# Mutating a minibinder against LEA-14

The target is LEA-14, a late embryogenesis abundant protein from Corchorus. Its site consists mostly of β-strands, which a 66-residue minibinder meets with strands of its own, pairing backbone to backbone.

Target sequence: MENGSVQNFNLTNNHLNATFDFVLKAENPNRRISVYYDYIESTLMYEDQTIAFNTIDPFYQPRRNVTRVESKLVAQNLSLSPATFKDMRIEKTSGEIEVDVHFKARIRFKNMNQTIPSQ

Starting binder: MSARAERRKDGSLVFIFNADDDEENEEEFAFRIRYNFKTKSWDAEPISASASSSGSSSPVVNISLL

Structure prediction before any mutation:
Amino acid sequence: MENGSVQNFNLTNNHLNATFDFVLKAENPNRRISVYYDYIESTLMYEDQTIAFNTIDPFYQPRRNVTRVESKLVAQNLSLSPATFKDMRIEKTSGEIEVDVHFKARIRFKNMNQTIPSQ
Amino acid sequence: MSARAERRKDGSLVFIFNADDDEENEEEFAFRIRYNFKTKSWDAEPISASASSSGSSSPVVNISLL
Repeated sequence: MENGSVQNFNLTNNHLNATFDFVLKAENPNRRISVYYDYIESTLMYEDQTIAFNTIDPFYQPRRNVTRVESKLVAQNLSLSPATFKDMRIEKTSGEIEVDVHFKARIRFKNMNQTIPSQ
Repeated sequence: MSARAERRKDGSLVFIFNADDDEENEEEFAFRIRYNFKTKSWDAEPISASASSSGSSSPVVNISLL
């Protein structure tokens, strides 16, 4: 998966089925610093309702590294309020849907400090 | 915690984090997505997750949606 996508989007009987694939590009430009991602939690929101949640496994980025990370967010027969379902159907029919994706990540930096010589 | 979003010339978005070396920080960031069912593509724009930015020489990471 090189780009994000939405698959299997279906609205039936006040329920949502959909898969949202998000691809994050994480760049560590630091020349002497490594980056640890202890977790990245992903929460997909439509209006004020959470419709999917996922957690990315921990990973490590050495110095000057680029990593692509996939977060697959699945709504599986999710019950929606009648008002939310109506709003979502209107947006689907209009051809576009607006969602918010929230990430919470624990990030640690490890310095490879060089002792600067005294002159 | 603090984070800032910057727009690159190629249209991608970059979040810049400030973090302490000796502390595990939870960083929060978000994107507003407009998905087009006809073209099967989306636009993403950052939703500000930071209340401040500092001029420290803290390390950064760049996170963007593809």

However plausible they seem, all structures and binding effects here are computed predictions, not measurements. Each variant is made from the best design so far, the incumbent, and compared with it. Mutations are always in the binder, and target residues are identified as such.

## The two pairing strands

The first variant combines Ile33 to Leu, Tyr35 to Phe and Ile47 to Ala. In the binder's third strand, Ile33 touches target Phe22, Val99 and Val101, and Tyr35 touches target Val6 and Ile97. Ile47, in the fourth, rests against target Asp100.

The combination underperforms in silico. Backbone pairing survives, but these side chains lose target Val99 and Ile97 and hardly reach target Asp100. Looser packing may be responsible, though no single mutation can be blamed.

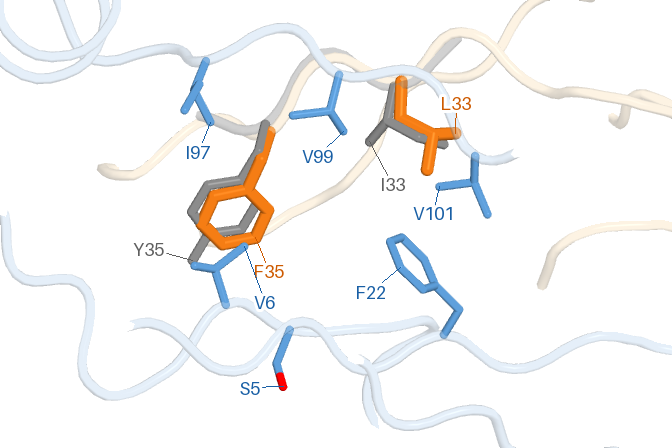
Ile33 to Leu and Tyr35 to Phe near target Val6, Phe22, Ile97 and Val99, with old side chains gray, new ones orange and target residues blue. Dashes in these pictures mark polar contacts in a single prediction; only those that persist from model to model count as bonds in the text.

Ile33 to Ala, alone, trims the side chain that meets target Phe22, Val99 and Val101. It is predicted to be tolerated. Ala33 keeps only its backbone hydrogen bond to target Val99, while binder Trp42 gains contacts with target Phe20 and Asp21, which may compensate.

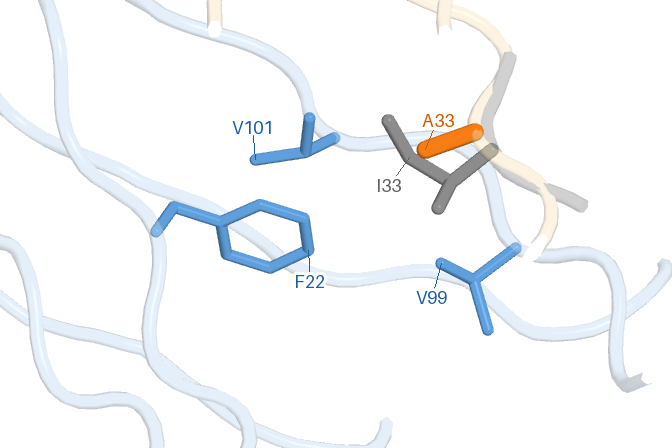
Ile33 to Ala beside target Phe22, Val99 and Val101.

In the fifth strand, Val60 to Met changes a residue whose backbone hydrogen-bonds to target Asn30. The prediction is essentially unchanged. Methionine keeps that bond, which presumably depends little on the side chain.

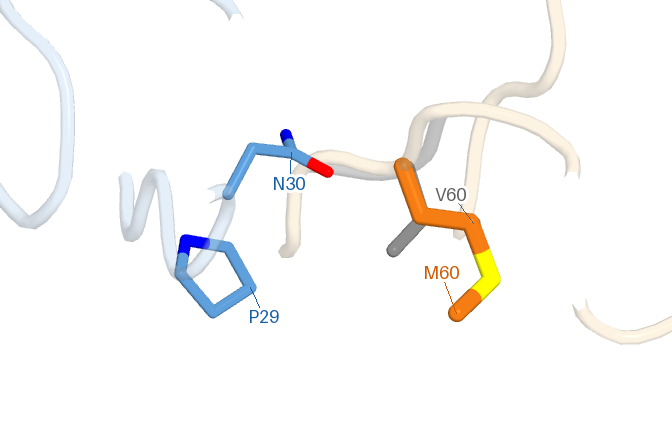
Val60 to Met beside target Pro29 and Asn30.

Arg34 to Asn replaces the third-strand partner in a salt bridge with target Glu98. This variant matches the incumbent in silico. Asn34 still touches the glutamate, and binder Arg32 takes up a salt bridge to it, probably covering the loss.

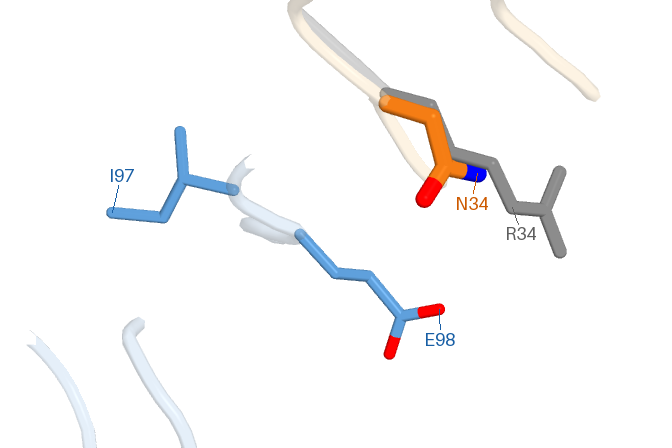
Arg34 to Asn with target Ile97 and Glu98.

Phe31 to Leu removes a ring that lies against target Val101 and Phe103. The modelled effect is neutral. Leu31 loses that packing but retains the backbone bond to target Val101, suggesting that pairing can hold here without the ring. The starting design remains the incumbent.

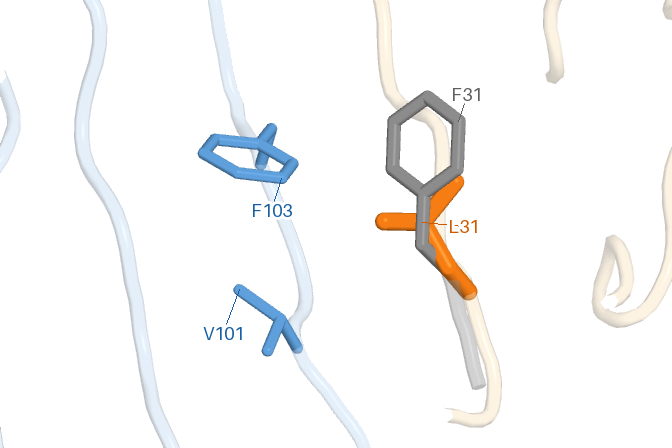
Phe31 to Leu opposite target Val101 and Phe103.

## Side chains across the sheet

Phe17 to Leu, Asn25 to Tyr and Phe31 to Arg come together. Phe17, in the second strand, touches target Ile107, Asn25 pairs with that residue's backbone, and Phe31 meets target Val101 and Phe103.

The set is predicted to be damaging. Leu17 shifts to target Ile33 and Phe109, Tyr25 also reaches target Phe109, and Arg31 keeps only its backbone bond. Since leucine at 31 loses the same packing harmlessly, a charge beside hydrophobic residues is a plausible cause, though it is not tested alone.

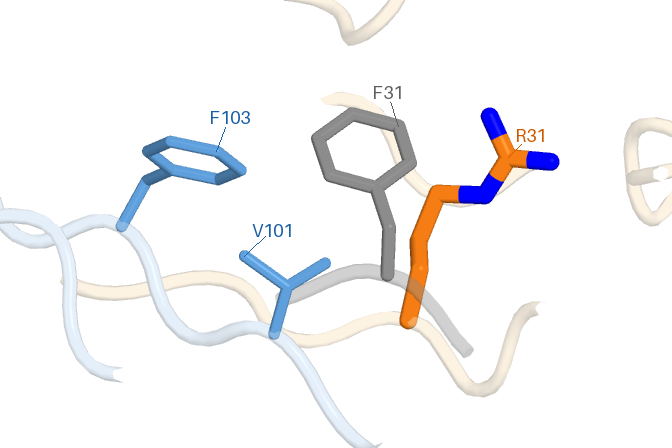
Phe31 to Arg opposite target Val101 and Phe103.

Another variant carries Glu28 to Asp, Ile47 to Gln and Ile63 to Leu. Glu28 lies against target Lys104 and Ile47 against target Asp100, while Ile63, in the fifth strand, only grazes target Leu24, Lys25 and Ala26.

In silico, it underperforms the incumbent. Leu63 gains contact with target Ala26, but the shorter Asp28 scarcely reaches the target and Gln47 has no lasting partner. Those losses may outweigh the gain.

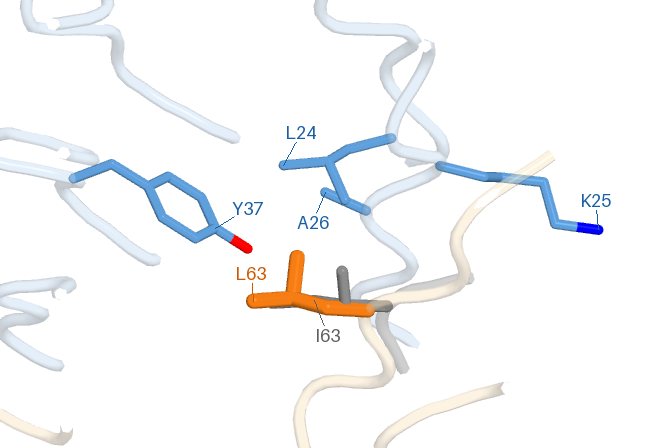
Ile63 to Leu near target Leu24, Lys25, Ala26 and Tyr37.

Arg8 to Leu, Phe17 to Leu and Lys38 to Arg are spread across the binder. Arg8, in the first strand, forms a salt bridge with target Glu27, Phe17 touches target Ile107, and the loop residue Lys38 brushes target Gly95.

Together they are predicted to be tolerated. Neither leucine holds a contact and Arg38 stays marginal, so the lost interactions appear dispensable.

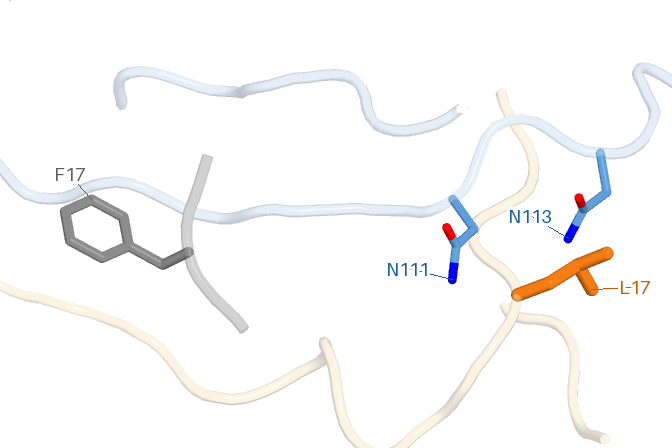
Phe17 to Leu with target Asn111 and Asn113, the old binder superimposed on the new pose.

Glu28 to Lys reverses the charge next to target Lys104. The computed result is level with the incumbent. Lys28 still lies along the target lysine, which suggests that reach matters more than charge here.

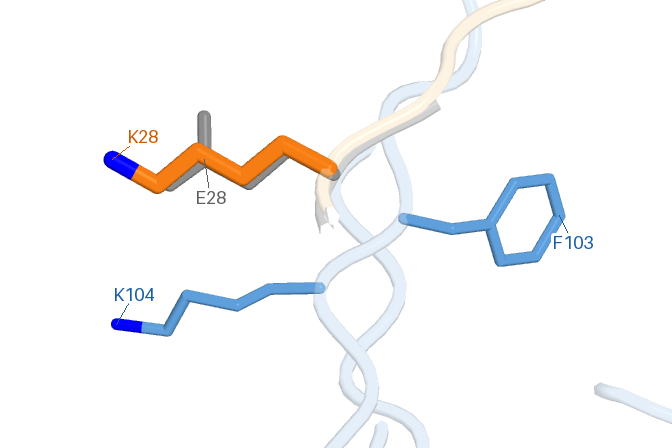
Glu28 to Lys beside target Phe103 and Lys104.

Phe29 to Leu, Tyr35 to Arg and Asn36 to Met all fall in the third strand. Phe29 pairs with and leans on target Phe103, Tyr35 touches target Val6 and Ile97, and Asn36 hydrogen-bonds to target Glu96.

This variant is predicted to be severely damaging. The binder can no longer be placed reliably on the target, so its new contacts are unknown. Arginine in a hydrophobic spot is one suspect, but any of the three could contribute.

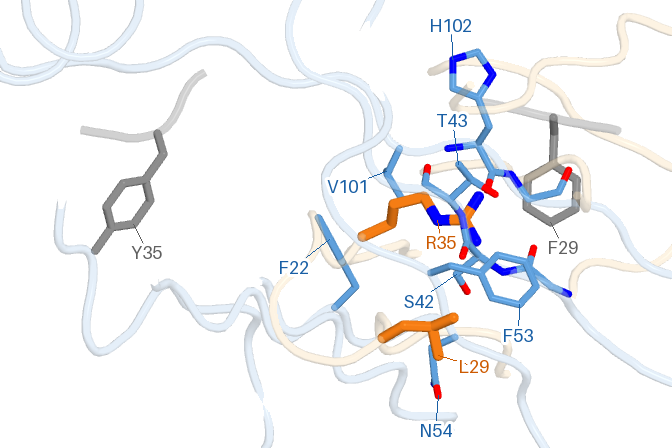
Tyr35 to Arg and Phe29 to Leu, superimposed on the earlier design's pose, with target residues including Phe22, Val101 and Phe103.

## Along target His102 to Arg108

Glu24 to Gln neutralizes a loop residue lying against target Arg106 and Arg108. It makes no appreciable difference in silico. Gln24 hydrogen-bonds to the first arginine and still touches the second, so a neutral polar group seems sufficient.

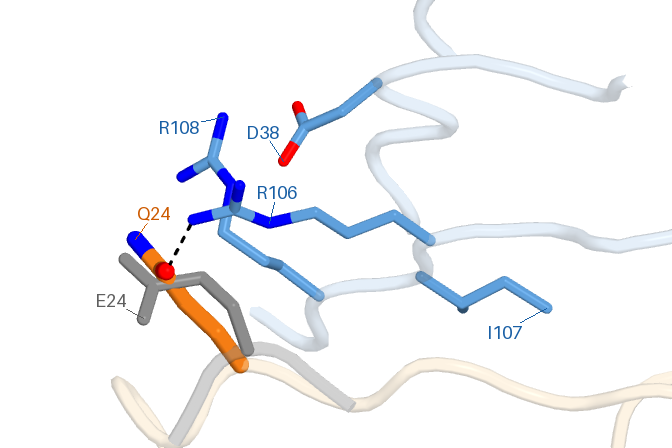
Glu24 to Gln near target Asp38, Arg106 and Arg108.

Ala30 to Ser adds a hydroxyl where the third strand touches target His102. The mutation is predicted to be tolerated. Serine keeps the contact and adds a hydrogen bond, perhaps only repaying the cost of taking both groups away from water.

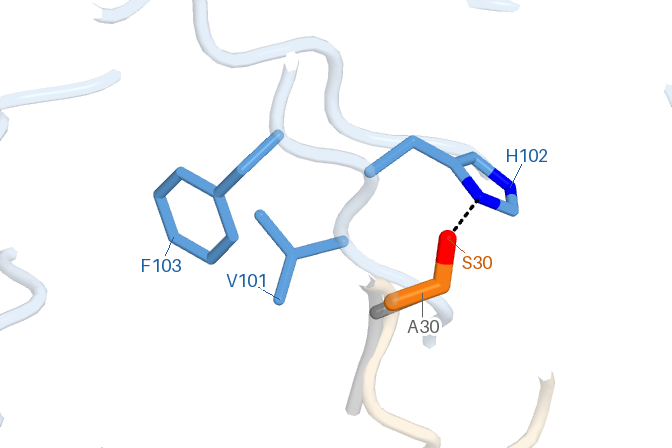
Ala30 to Ser beside target Val101, His102 and Phe103.

Glu27 to Leu alters a third-strand residue whose only contact is a backbone hydrogen bond with target Ala105. The variant outperforms the starting design in silico and becomes the incumbent.

Leu27 keeps the bond and adds side-chain packing against the alanine, whose methyl group probably suits leucine better than a carboxylate. Elsewhere, binder Asp21 gains contacts with target Lys110 and Asn111, while binder Glu26 loses its hydrogen bond to target Tyr39. Leu27 is carried forward.

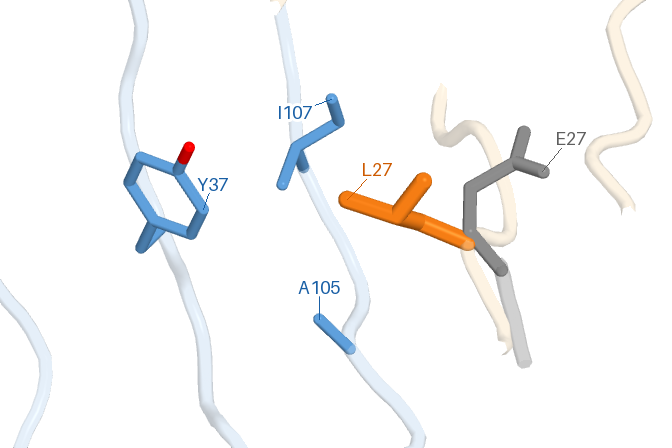
Glu27 to Leu among target Tyr37, Ala105 and Ile107.

## The fifth strand and the rim

Asp21 to Ser, Asn62 to Arg and Leu65 to Tyr are tried together. The loop residue Asp21 touches target Lys110 and Asn111. In the fifth strand, Asn62 pairs with target Glu27, and Leu65 sits against target Phe22 and Leu24.

The variant underperforms by a wide margin in silico. Arg62 keeps its pairing and reaches target Pro29, and Tyr65 retains the leucine's partners. Ser21 shifts to target Phe109, while binder Phe17 loses its packing and binder Asp22 its salt bridge to target Arg108. Disturbance around the loop may contribute, but the contacts do not clearly explain so large a drop.

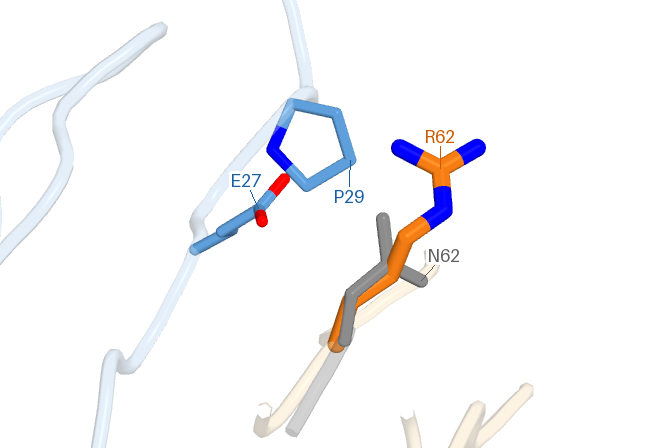
Asn62 to Arg beside target Glu27 and Pro29.

Pro59 to Tyr, Ile63 to Phe and Leu66 to Glu run along the fifth strand. Pro59 touches target Ile33 and Phe109, and Ile63 now touches target Ala26. Leu66 lies against target Val23, Lys25 and Arg68, with backbone bonds to target Gly4 and Val23.

The trio is predicted to be advantageous, and all three join Leu27 in the new incumbent. Tyr59 keeps the proline's partners, while Phe63 extends to target Leu24 and Tyr37. Glu66 gives up the bond to target Gly4 and the packing with target Val23, but forms a salt bridge with target Arg68. Fuller hydrophobic packing and complementary charge are both plausible reasons, and their shares cannot be separated.

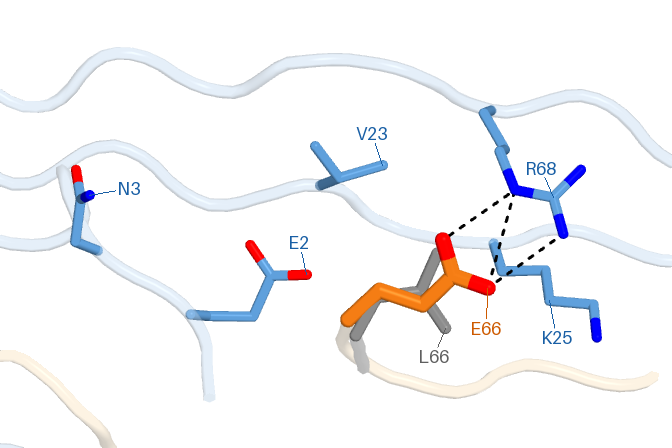
Leu66 to Glu near target Val23, Lys25 and Arg68.

Ser41 to Arg lengthens a fourth-strand residue that skims target Met1 and Glu2. The prediction stays about the same, and the mutation is not kept. Arg41 finds no stable partner, probably remaining in solvent.

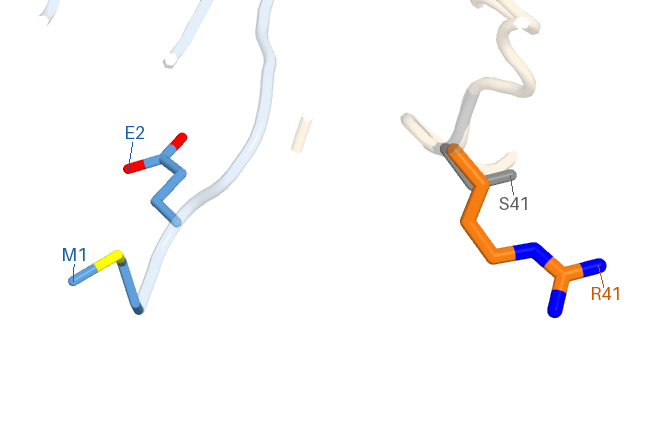
Ser41 to Arg near target Met1 and Glu2.

Ala5 to Ile, Asp21 to Pro and Glu23 to Ser change the first strand and a loop. Ala5 has no consistent contact, Asp21 hydrogen-bonds to the backbone of target Asn111, and Glu23 lightly brushes target Ile107 through Phe109.

These mutations are predicted to be tolerated, leaving the incumbent in place. Ile5 and Ser23 add nothing, Pro21 loses the hydrogen bond, and binder Ala19 parts from target Phe109. Those peripheral contacts apparently contribute little.

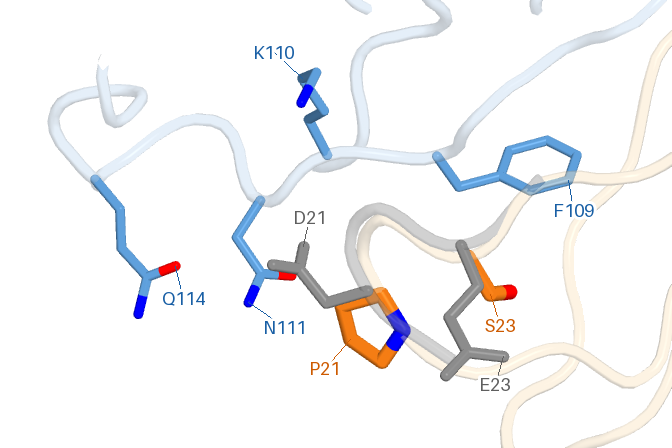
Asp21 to Pro and Glu23 to Ser near target Phe109, Lys110 and Asn111.

## The whole interface

The best design carries Glu27 to Leu, Pro59 to Tyr, Ile63 to Phe and Leu66 to Glu. It far outperforms the start in silico, and its interface is predicted with confidence.

Final binder: MSARAERRKDGSLVFIFNADDDEENELEFAFRIRYNFKTKSWDAEPISASASSSGSSSYVVNFSLE

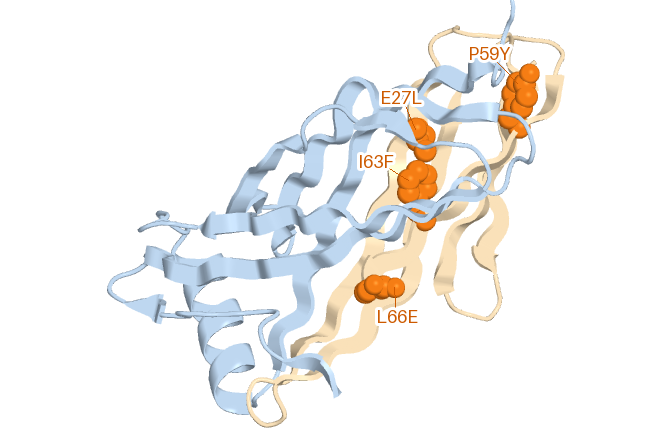
The final complex, with the target pale blue, the binder pale orange and the side chains that differ from the start as orange spheres.

The predictions favor a binder that pairs with the target along two strands: binder positions 25 to 35 against target Ile107 to Ile97, and binder positions 62 to 66 against target Glu27 to Val23. On that framework, they favor hydrophobic leucine at binder position 27, the only gain traced to a single mutation. They also favor, as a group, aromatic rings at 59 and 63 and an acid at 66 facing target Arg68.

Binder positions 24, 28, 30, 31, 33, 34 and 60 each accept a single substitution without predicted benefit, so one contact gained or lost need not matter. The combinations to avoid put arginine at the hydrophobic positions 31 or 35, replace Ile47, or join Ser21 with Arg62 and Tyr65, although each warning rests on several simultaneous mutations. Overall, the modelled target prefers intact backbone pairing, nonpolar side chains over its nonpolar patches, and a complementary charge at the binder's end.